Mutating a nanobody against a DUF2141 domain-containing protein from Salinimicrobium

Target sequence: MKNLIYLAFLFLSLGSQAQSADLSVEVSNVSGTKGIVIFSLFNKKNFMGPSPLSSLRAKIKDGLASASFKDLKPGEYGVIALHDKNENGKMDYSVQGMPLEDYGVSNNTLTFGPPQWEDAAFIIESKDKELKIRF

Starting nanobody: QVKLQESGGGLVQPGESLTLSCAVSVRIFNFYYLGWYRQAPGKQREMVASISSNGITDYLDSVKGRFTVSRDNTKNTVKLQMNSLKPEDTAIYYCNAYLLFGPPDGDYWGQGTQVTVSS

In silico complex, binder last:
Amino acid sequence: MKNLIYLAFLFLSLGSQAQSADLSVEVSNVSGTKGIVIFSLFNKKNFMGPSPLSSLRAKIKDGLASASFKDLKPGEYGVIALHDKNENGKMDYSVQGMPLEDYGVSNNTLTFGPPQWEDAAFIIESKDKELKIRF
Amino acid sequence: QVKLQESGGGLVQPGESLTLSCAVSVRIFNFYYLGWYRQAPGKQREMVASISSNGITDYLDSVKGRFTVSRDNTKNTVKLQMNSLKPEDTAIYYCNAYLLFGPPDGDYWGQGTQVTVSS
């Protein structure tokens, strides 16, 4: 009887460690039908860096692009969305170095400089989460 | 067009310090993710330290507590303070500047600076 209680507690503990959530991301104001949207998922230390935790490509239909990051562990995350109009995986830049393609950031905070982690960050816990990002 | 110039390398004794500096000639420096990498003879290049556009740092485990990366967005520089240097830190150190979703030339590297810690 006591051993069955310990086994049940162990399974509940393993179930808690398996807790994860899906993150659904969407942009609904994509202009035109060319290209794709790339959603890139970051943690704090890699935000806007070369090594996102994950990247997903989404097709555009009726100005909407969406994707789902599956099985995320609890933690802080940030998302950058890029409208990659020529599907080369890169943003077009002007000769002055200014972005020429649409991008958006989780929480939709506007800044005069680069996106800030403190503004973009959101928390994943045990429940699935939806983000709506605007270009 | 874009140039990264490292300085501050040299020959030191174990336990001594060096400061590496990298001047980065780009227009939107504050958007760049910056890093220091090193390559010892016969080894693959490895990340030593990185600093995000927001000032968030990350370090190779073997240098944590000894090395400190910093950036100055008004002078367009990134520095690596290297304390308690060991012979295994001997390498060519490279500055790197990365622009998220940048064009092919959005991932820029310096020519490197030699750091030699005598054994």

The site is made largely of target loops, including Lys44 to Pro50, Lys90 to Gly97 and Gly113 to Gln116, along with helical Trp117 and the strand residues Phe42, Ile80 and Leu82. At the start, the nanobody's CDR1 meets all three of those loops, CDR2 lies by Lys44, Lys45 and Pro114 to Trp117, and CDR3 reaches the strands. Residues are numbered sequentially along each chain, not by an antibody scheme. All structures here, and all judgments of whether binding rises, falls or stays level, are computed rather than measured.

Following I56F in CDR2 and G102S in CDR3, the target is predicted to be bound better than by the starting design. Ile56 rests against the target's Lys44, and Phe56 keeps that contact while also reaching Trp117. Position 102 only grazes the target as either glycine or serine, and the binder's Ser53 and Pro103 lose some contact. The new aromatic pairing is a plausible source of the gain, but the mutations are not tested apart. Both enter the current lead.

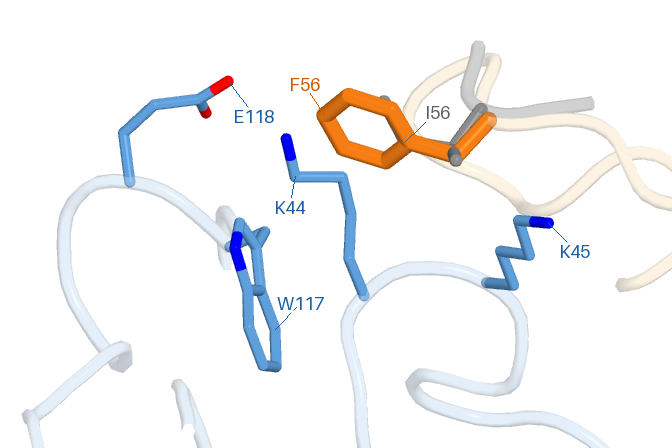
I56F beside target Lys44, Lys45, Trp117 and Glu118, with the old side chain gray, the new one orange and the target's residues blue. Dashes in these pictures mark polar contacts in a single prediction; the text goes by what most predictions agree on, which may be fewer bonds.

Introduced into this binder, S53N in CDR2 is a large setback for predicted binding. Ser53 only brushes the target's Met48 and Pro114. Asn53 forms a hydrogen bond to the backbone of target Pro115, but the binder's Asn54 gives up its own bond there and gains one to Gln116. The new amide therefore seems to displace its neighbor from a better arrangement. Ser53 stays.

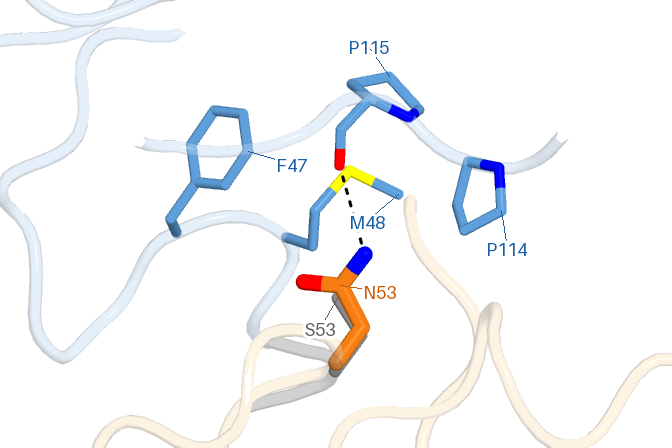
S53N with target Phe47, Met48, Pro114 and Pro115.

When F31W in CDR1 is introduced into the current lead, modelled binding improves. Phe31 contacts the target's Gly113 and Pro114, while Trp31 retains these and extends to Met48, Pro99, Tyr103 and Pro115. Proline rings and tyrosine make good partners for a broad indole, which probably fills space that the phenyl ring leaves open. Trp31 is carried forward.

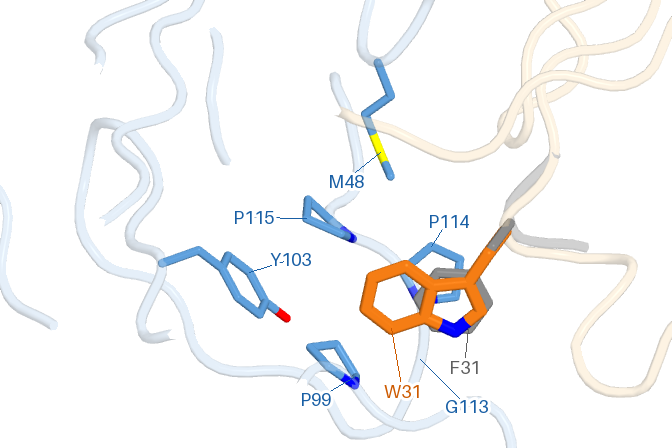
F31W among target Met48, Pro99, Tyr103, Gly113, Pro114 and Pro115.

With P103D in CDR3, the target is expected to be bound about as well as by the current lead. Pro103 makes only glancing contact with the target's Lys90. Asp103 lies more fully against it, but no salt bridge appears despite the opposite charges. The lead keeps its proline.

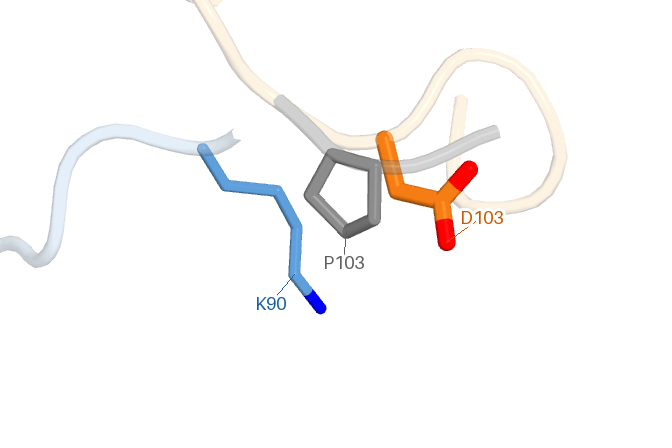
P103D next to target Lys90.

The CDR1 mutation W31K is a major setback for computed binding. The variant cannot be placed on the target with confidence, so its contacts are unknown. A flexible, charged lysine is presumably a poor substitute for a flat ring on the mostly nonpolar surface around target Pro114. Trp31 remains.

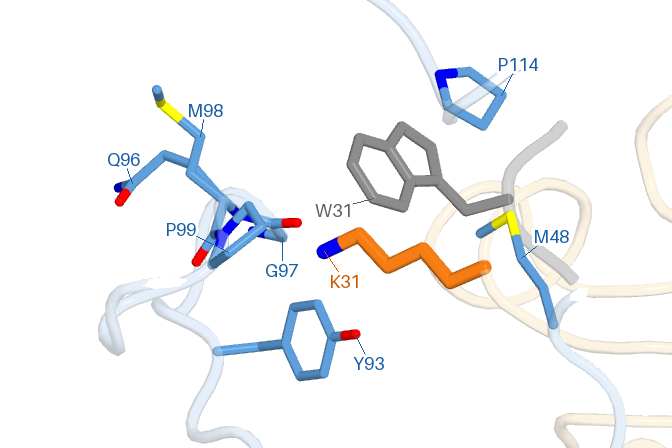
W31K, with the variant laid onto the earlier design's pose, near target Met48, Tyr93, Pro99 and Pro114.

When L100I is made in CDR3, predicted binding holds steady. The binder's Leu100 sits against target Met48 and Ile80, and its backbone hydrogen-bonds to Tyr93. Isoleucine preserves all of this and also touches Phe42. This hydrophobic patch appears to accept either isomer, and leucine is retained.

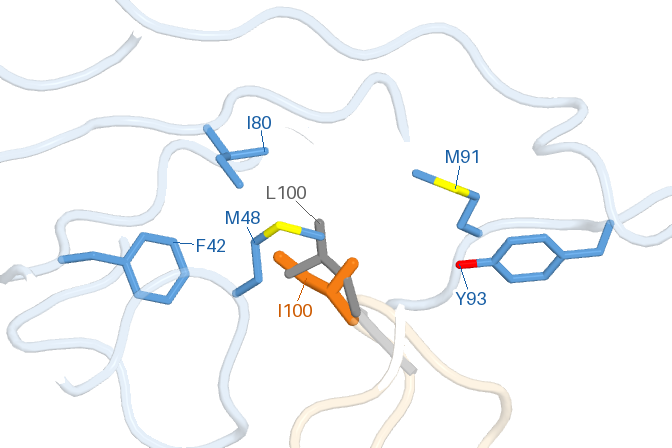
L100I with target Phe42, Met48, Ile80, Met91 and Tyr93.

Following N30F in CDR1, the target is predicted to be bound worse than by the current lead. Asn30 and Phe30 both lie against the target's Pro114, so the ring finds no new partner. The contacts do not explain the decline, and Asn30 stays.

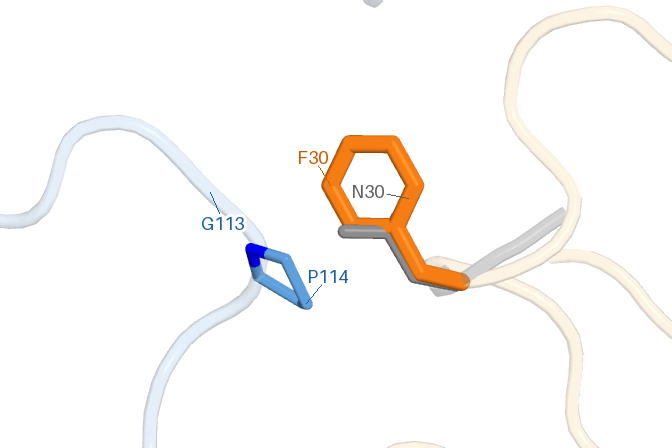
N30F beside target Gly113 and Pro114.

Introduced together, R27N in CDR1 and D58I in CDR2 are a large setback for modelled binding. In the lead, Arg27 lies along the target's Gln96 and Asp58 forms a salt bridge with Lys45. The variant has no reliable docked structure. Isoleucine cannot pair with a charge and asparagine lacks arginine's reach, so either mutation could be responsible. Neither is kept.

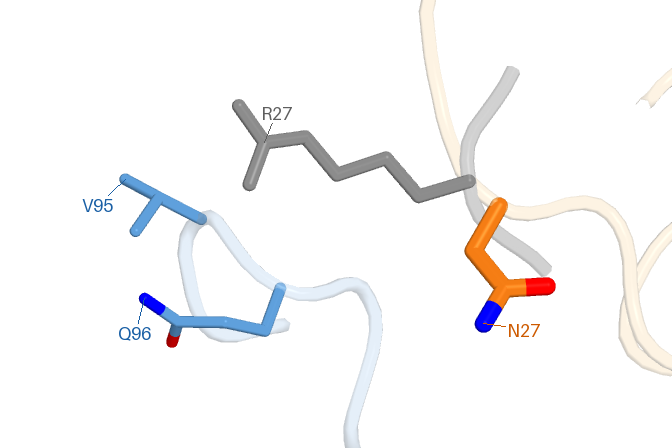
R27N near target Val95 and Gln96.

When F56W is introduced into CDR2 of the current lead, computed binding declines. Phe56 touches both Lys44 and Trp117 of the target, whereas Trp56 touches only Lys44. The bulkier ring apparently cannot settle against Trp117, so the enlargement that helps at binder position 31 does not transfer here. Phe56 stays.

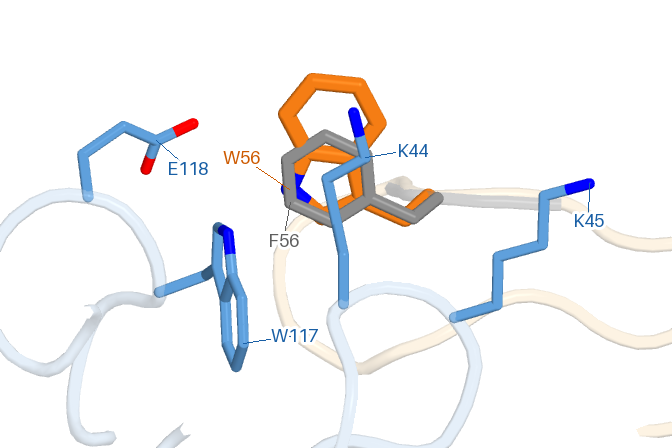
F56W with target Lys44, Lys45, Trp117 and Glu118.

After D105Y in CDR3, the target is expected to be bound better than by the current lead. Asp105 has no stable contact, while Tyr105 lies on the target's Leu82, a surface better suited to a ring than to a carboxylate. The binder's Phe101 leaves Leu82, Trp31 leaves Met48, and both now meet the target's Leu100. The gain may come from this rearrangement as well as from the tyrosine itself. Tyr105 joins the lead.

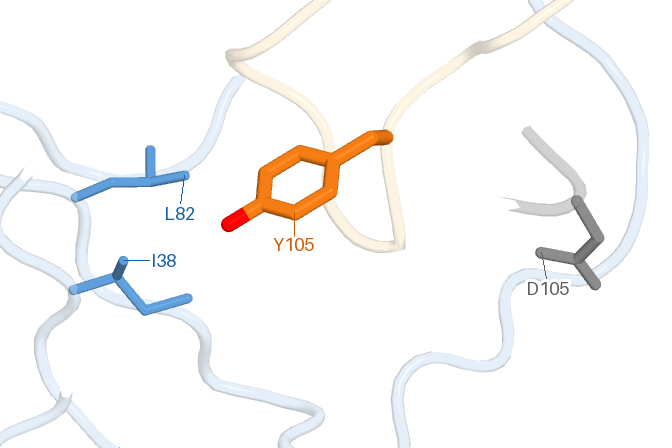
D105Y, with the old binder laid onto the new pose, by target Ile38 and Leu82.

At the base of CDR3, Y98V is a severe setback for predicted binding. Tyr98 covers the target's Gly49 and Pro50, but Val98 reaches only Pro50, and the nanobody shifts. The binder's Leu100 loses target Phe42 and Ile80, and Trp31 loses target Leu100. Fresh contacts from the binder's Leu99 and Phe101 do not compensate. The tyrosine, which is kept, probably helps to position the whole loop.

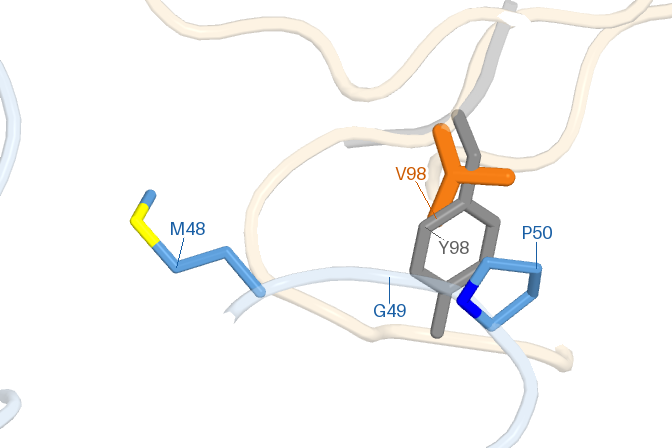
Y98V against target Met48, Gly49 and Pro50.

When Y33K in CDR1 and Y108T in CDR3 are introduced, modelled binding declines sharply. Tyr33 hydrogen-bonds to the backbone of target Lys45 and lies across Asn46, Met48, Gly49 and Pro50, whereas Lys33 only skims the last two. The binder moves, and Trp31 and Phe101 both lose the target's Leu100. Position 108 has no lasting contact as either residue, which points toward position 33, though the pair cannot prove it. Both are discarded.

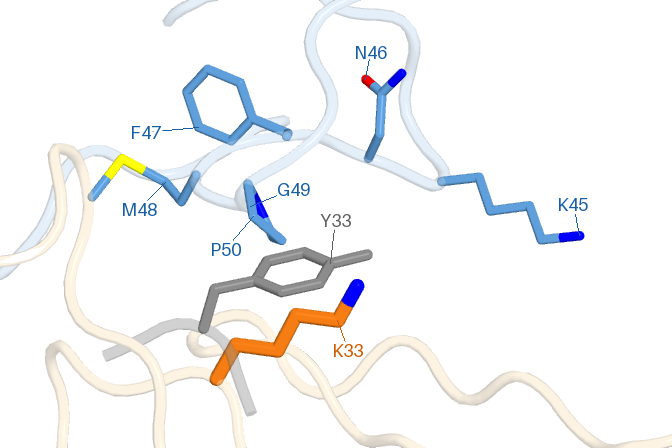
Y33K along the target loop from Lys45 to Pro50.

Following N54L in CDR2, the target is predicted to be bound far worse than by the current lead. Asn54 hydrogen-bonds to the backbone of target Pro115 and Trp117 and rests on Gln116. Leu54 touches Phe47, Gln116 and Trp117, but its side chain cannot make those bonds. The nanobody is displaced, and Tyr33 and Phe101 lose the target's Met48. Added nonpolar contact seems a poor exchange for this polar anchor, so Asn54 stays.

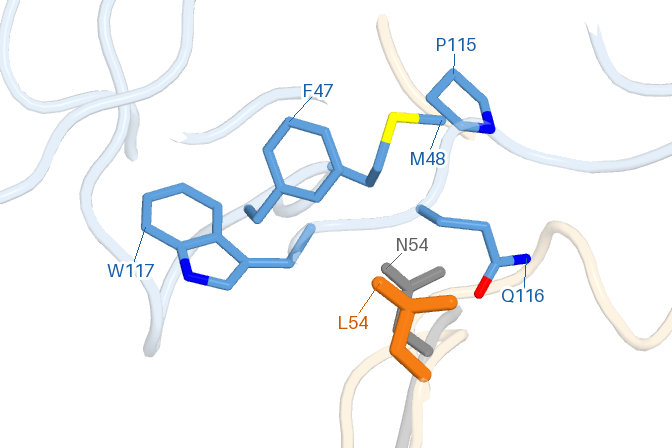
N54L with target Phe47, Met48, Pro115, Gln116 and Trp117.

Introduced alone into CDR1, Y33Q is a large setback for computed binding. Gln33 loses the tyrosine's bond to target Lys45 and makes only faint contact with Gly49 and Pro50. The pose changes, and the binder's Phe101 leaves target Met48 and Leu100. A flexible polar side chain apparently cannot cover this loop as the ring does, and the lead is unchanged.

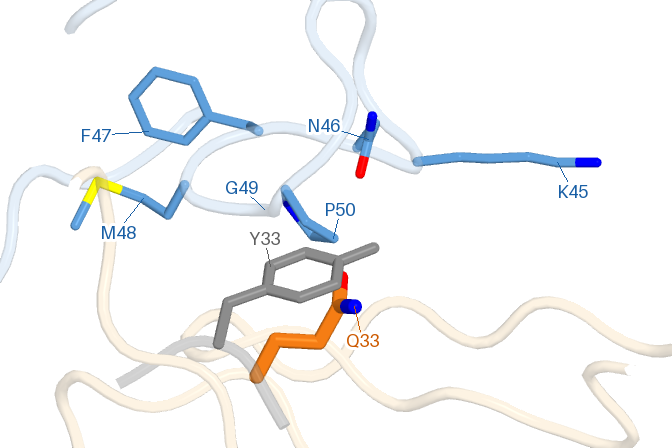
Y33Q with target Lys45, Asn46, Met48, Gly49 and Pro50.

When S102W is made in CDR3, predicted binding declines. In the current lead, Ser102 hydrogen-bonds to the backbone of target Pro99. Trp102 leans on that proline without the bond, while the binder's Phe101 loses target Leu100 and Pro115, and Trp31 also loses Leu100. The large ring likely unsettles its neighbors. Ser102 is kept.

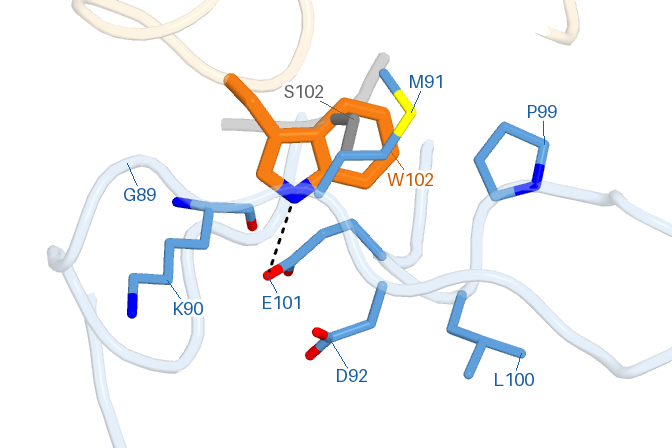
S102W near target Lys90, Met91, Pro99, Leu100 and Glu101.

With Y33F in CDR1, the target is expected to be bound about as well as by the current lead. Phe33 still covers target Asn46, Met48, Gly49 and Pro50, although the hydrogen bond to Lys45 is gone and the binder's Trp31 and Phe101 lose target Leu100. Set beside the lysine and glutamine variants, this suggests that the ring matters much more than the hydroxyl. Tyr33 stays in the lead.

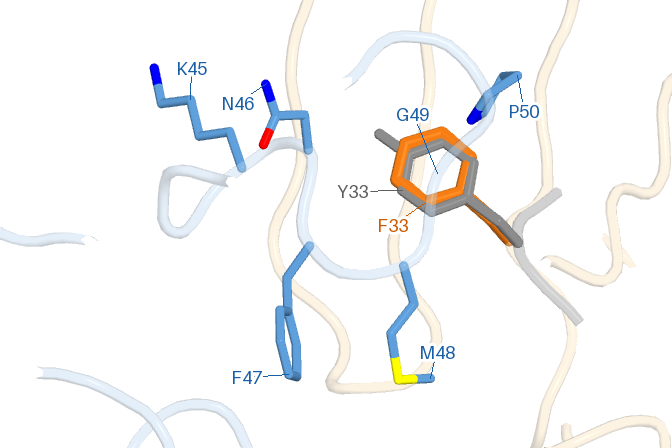
Y33F beside the target loop from Lys45 to Pro50.

The best design overall carries F31W, I56F, G102S and D105Y. It is predicted to bind far better than the starting nanobody, and its interface is modelled with confidence.

Final nanobody: QVKLQESGGGLVQPGESLTLSCAVSVRIFNWYYLGWYRQAPGKQREMVASISSNGFTDYLDSVKGRFTVSRDNTKNTVKLQMNSLKPEDTAIYYCNAYLLFSPPYGDYWGQGTQVTVSS

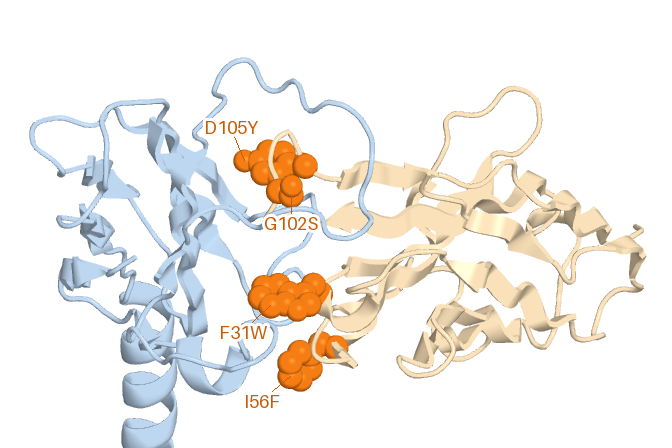
The whole final complex, with the target pale blue, the binder pale orange and the side chains that differ from the start as orange spheres.

For this target, the predictions favor aromatic rings laid over its loops. These are tryptophan at binder position 31 against target Tyr103 and Gly113 to Pro115, tyrosine or phenylalanine at 33 across Asn46 to Pro50, and tyrosine at 98 over Gly49 and Pro50. Phenylalanine at 56 suits Lys44 and Trp117, though it was introduced only alongside Ser102. In CDR3, they favor leucine or isoleucine at 100 on target Phe42, Met48 and Ile80, and tyrosine at 105 on Leu82. The binder's Phe101 contacts target Met48, Ile80, Leu100, Tyr103 and Pro115 but was never varied.

The favored polar residues are Asn54, which bonds to the target backbone at Pro115 and Trp117, a small serine beside it at 53, and Ser102, which bonds to the backbone of target Pro99. Asp58, with its salt bridge to target Lys45, and Arg27 are best kept until tested separately. The predictions argue against lysine at 31, flexible polar side chains at 33, valine at 98 and leucine at 54, and against enlarging position 30 to phenylalanine, 53 to asparagine, or 56 or 102 to tryptophan.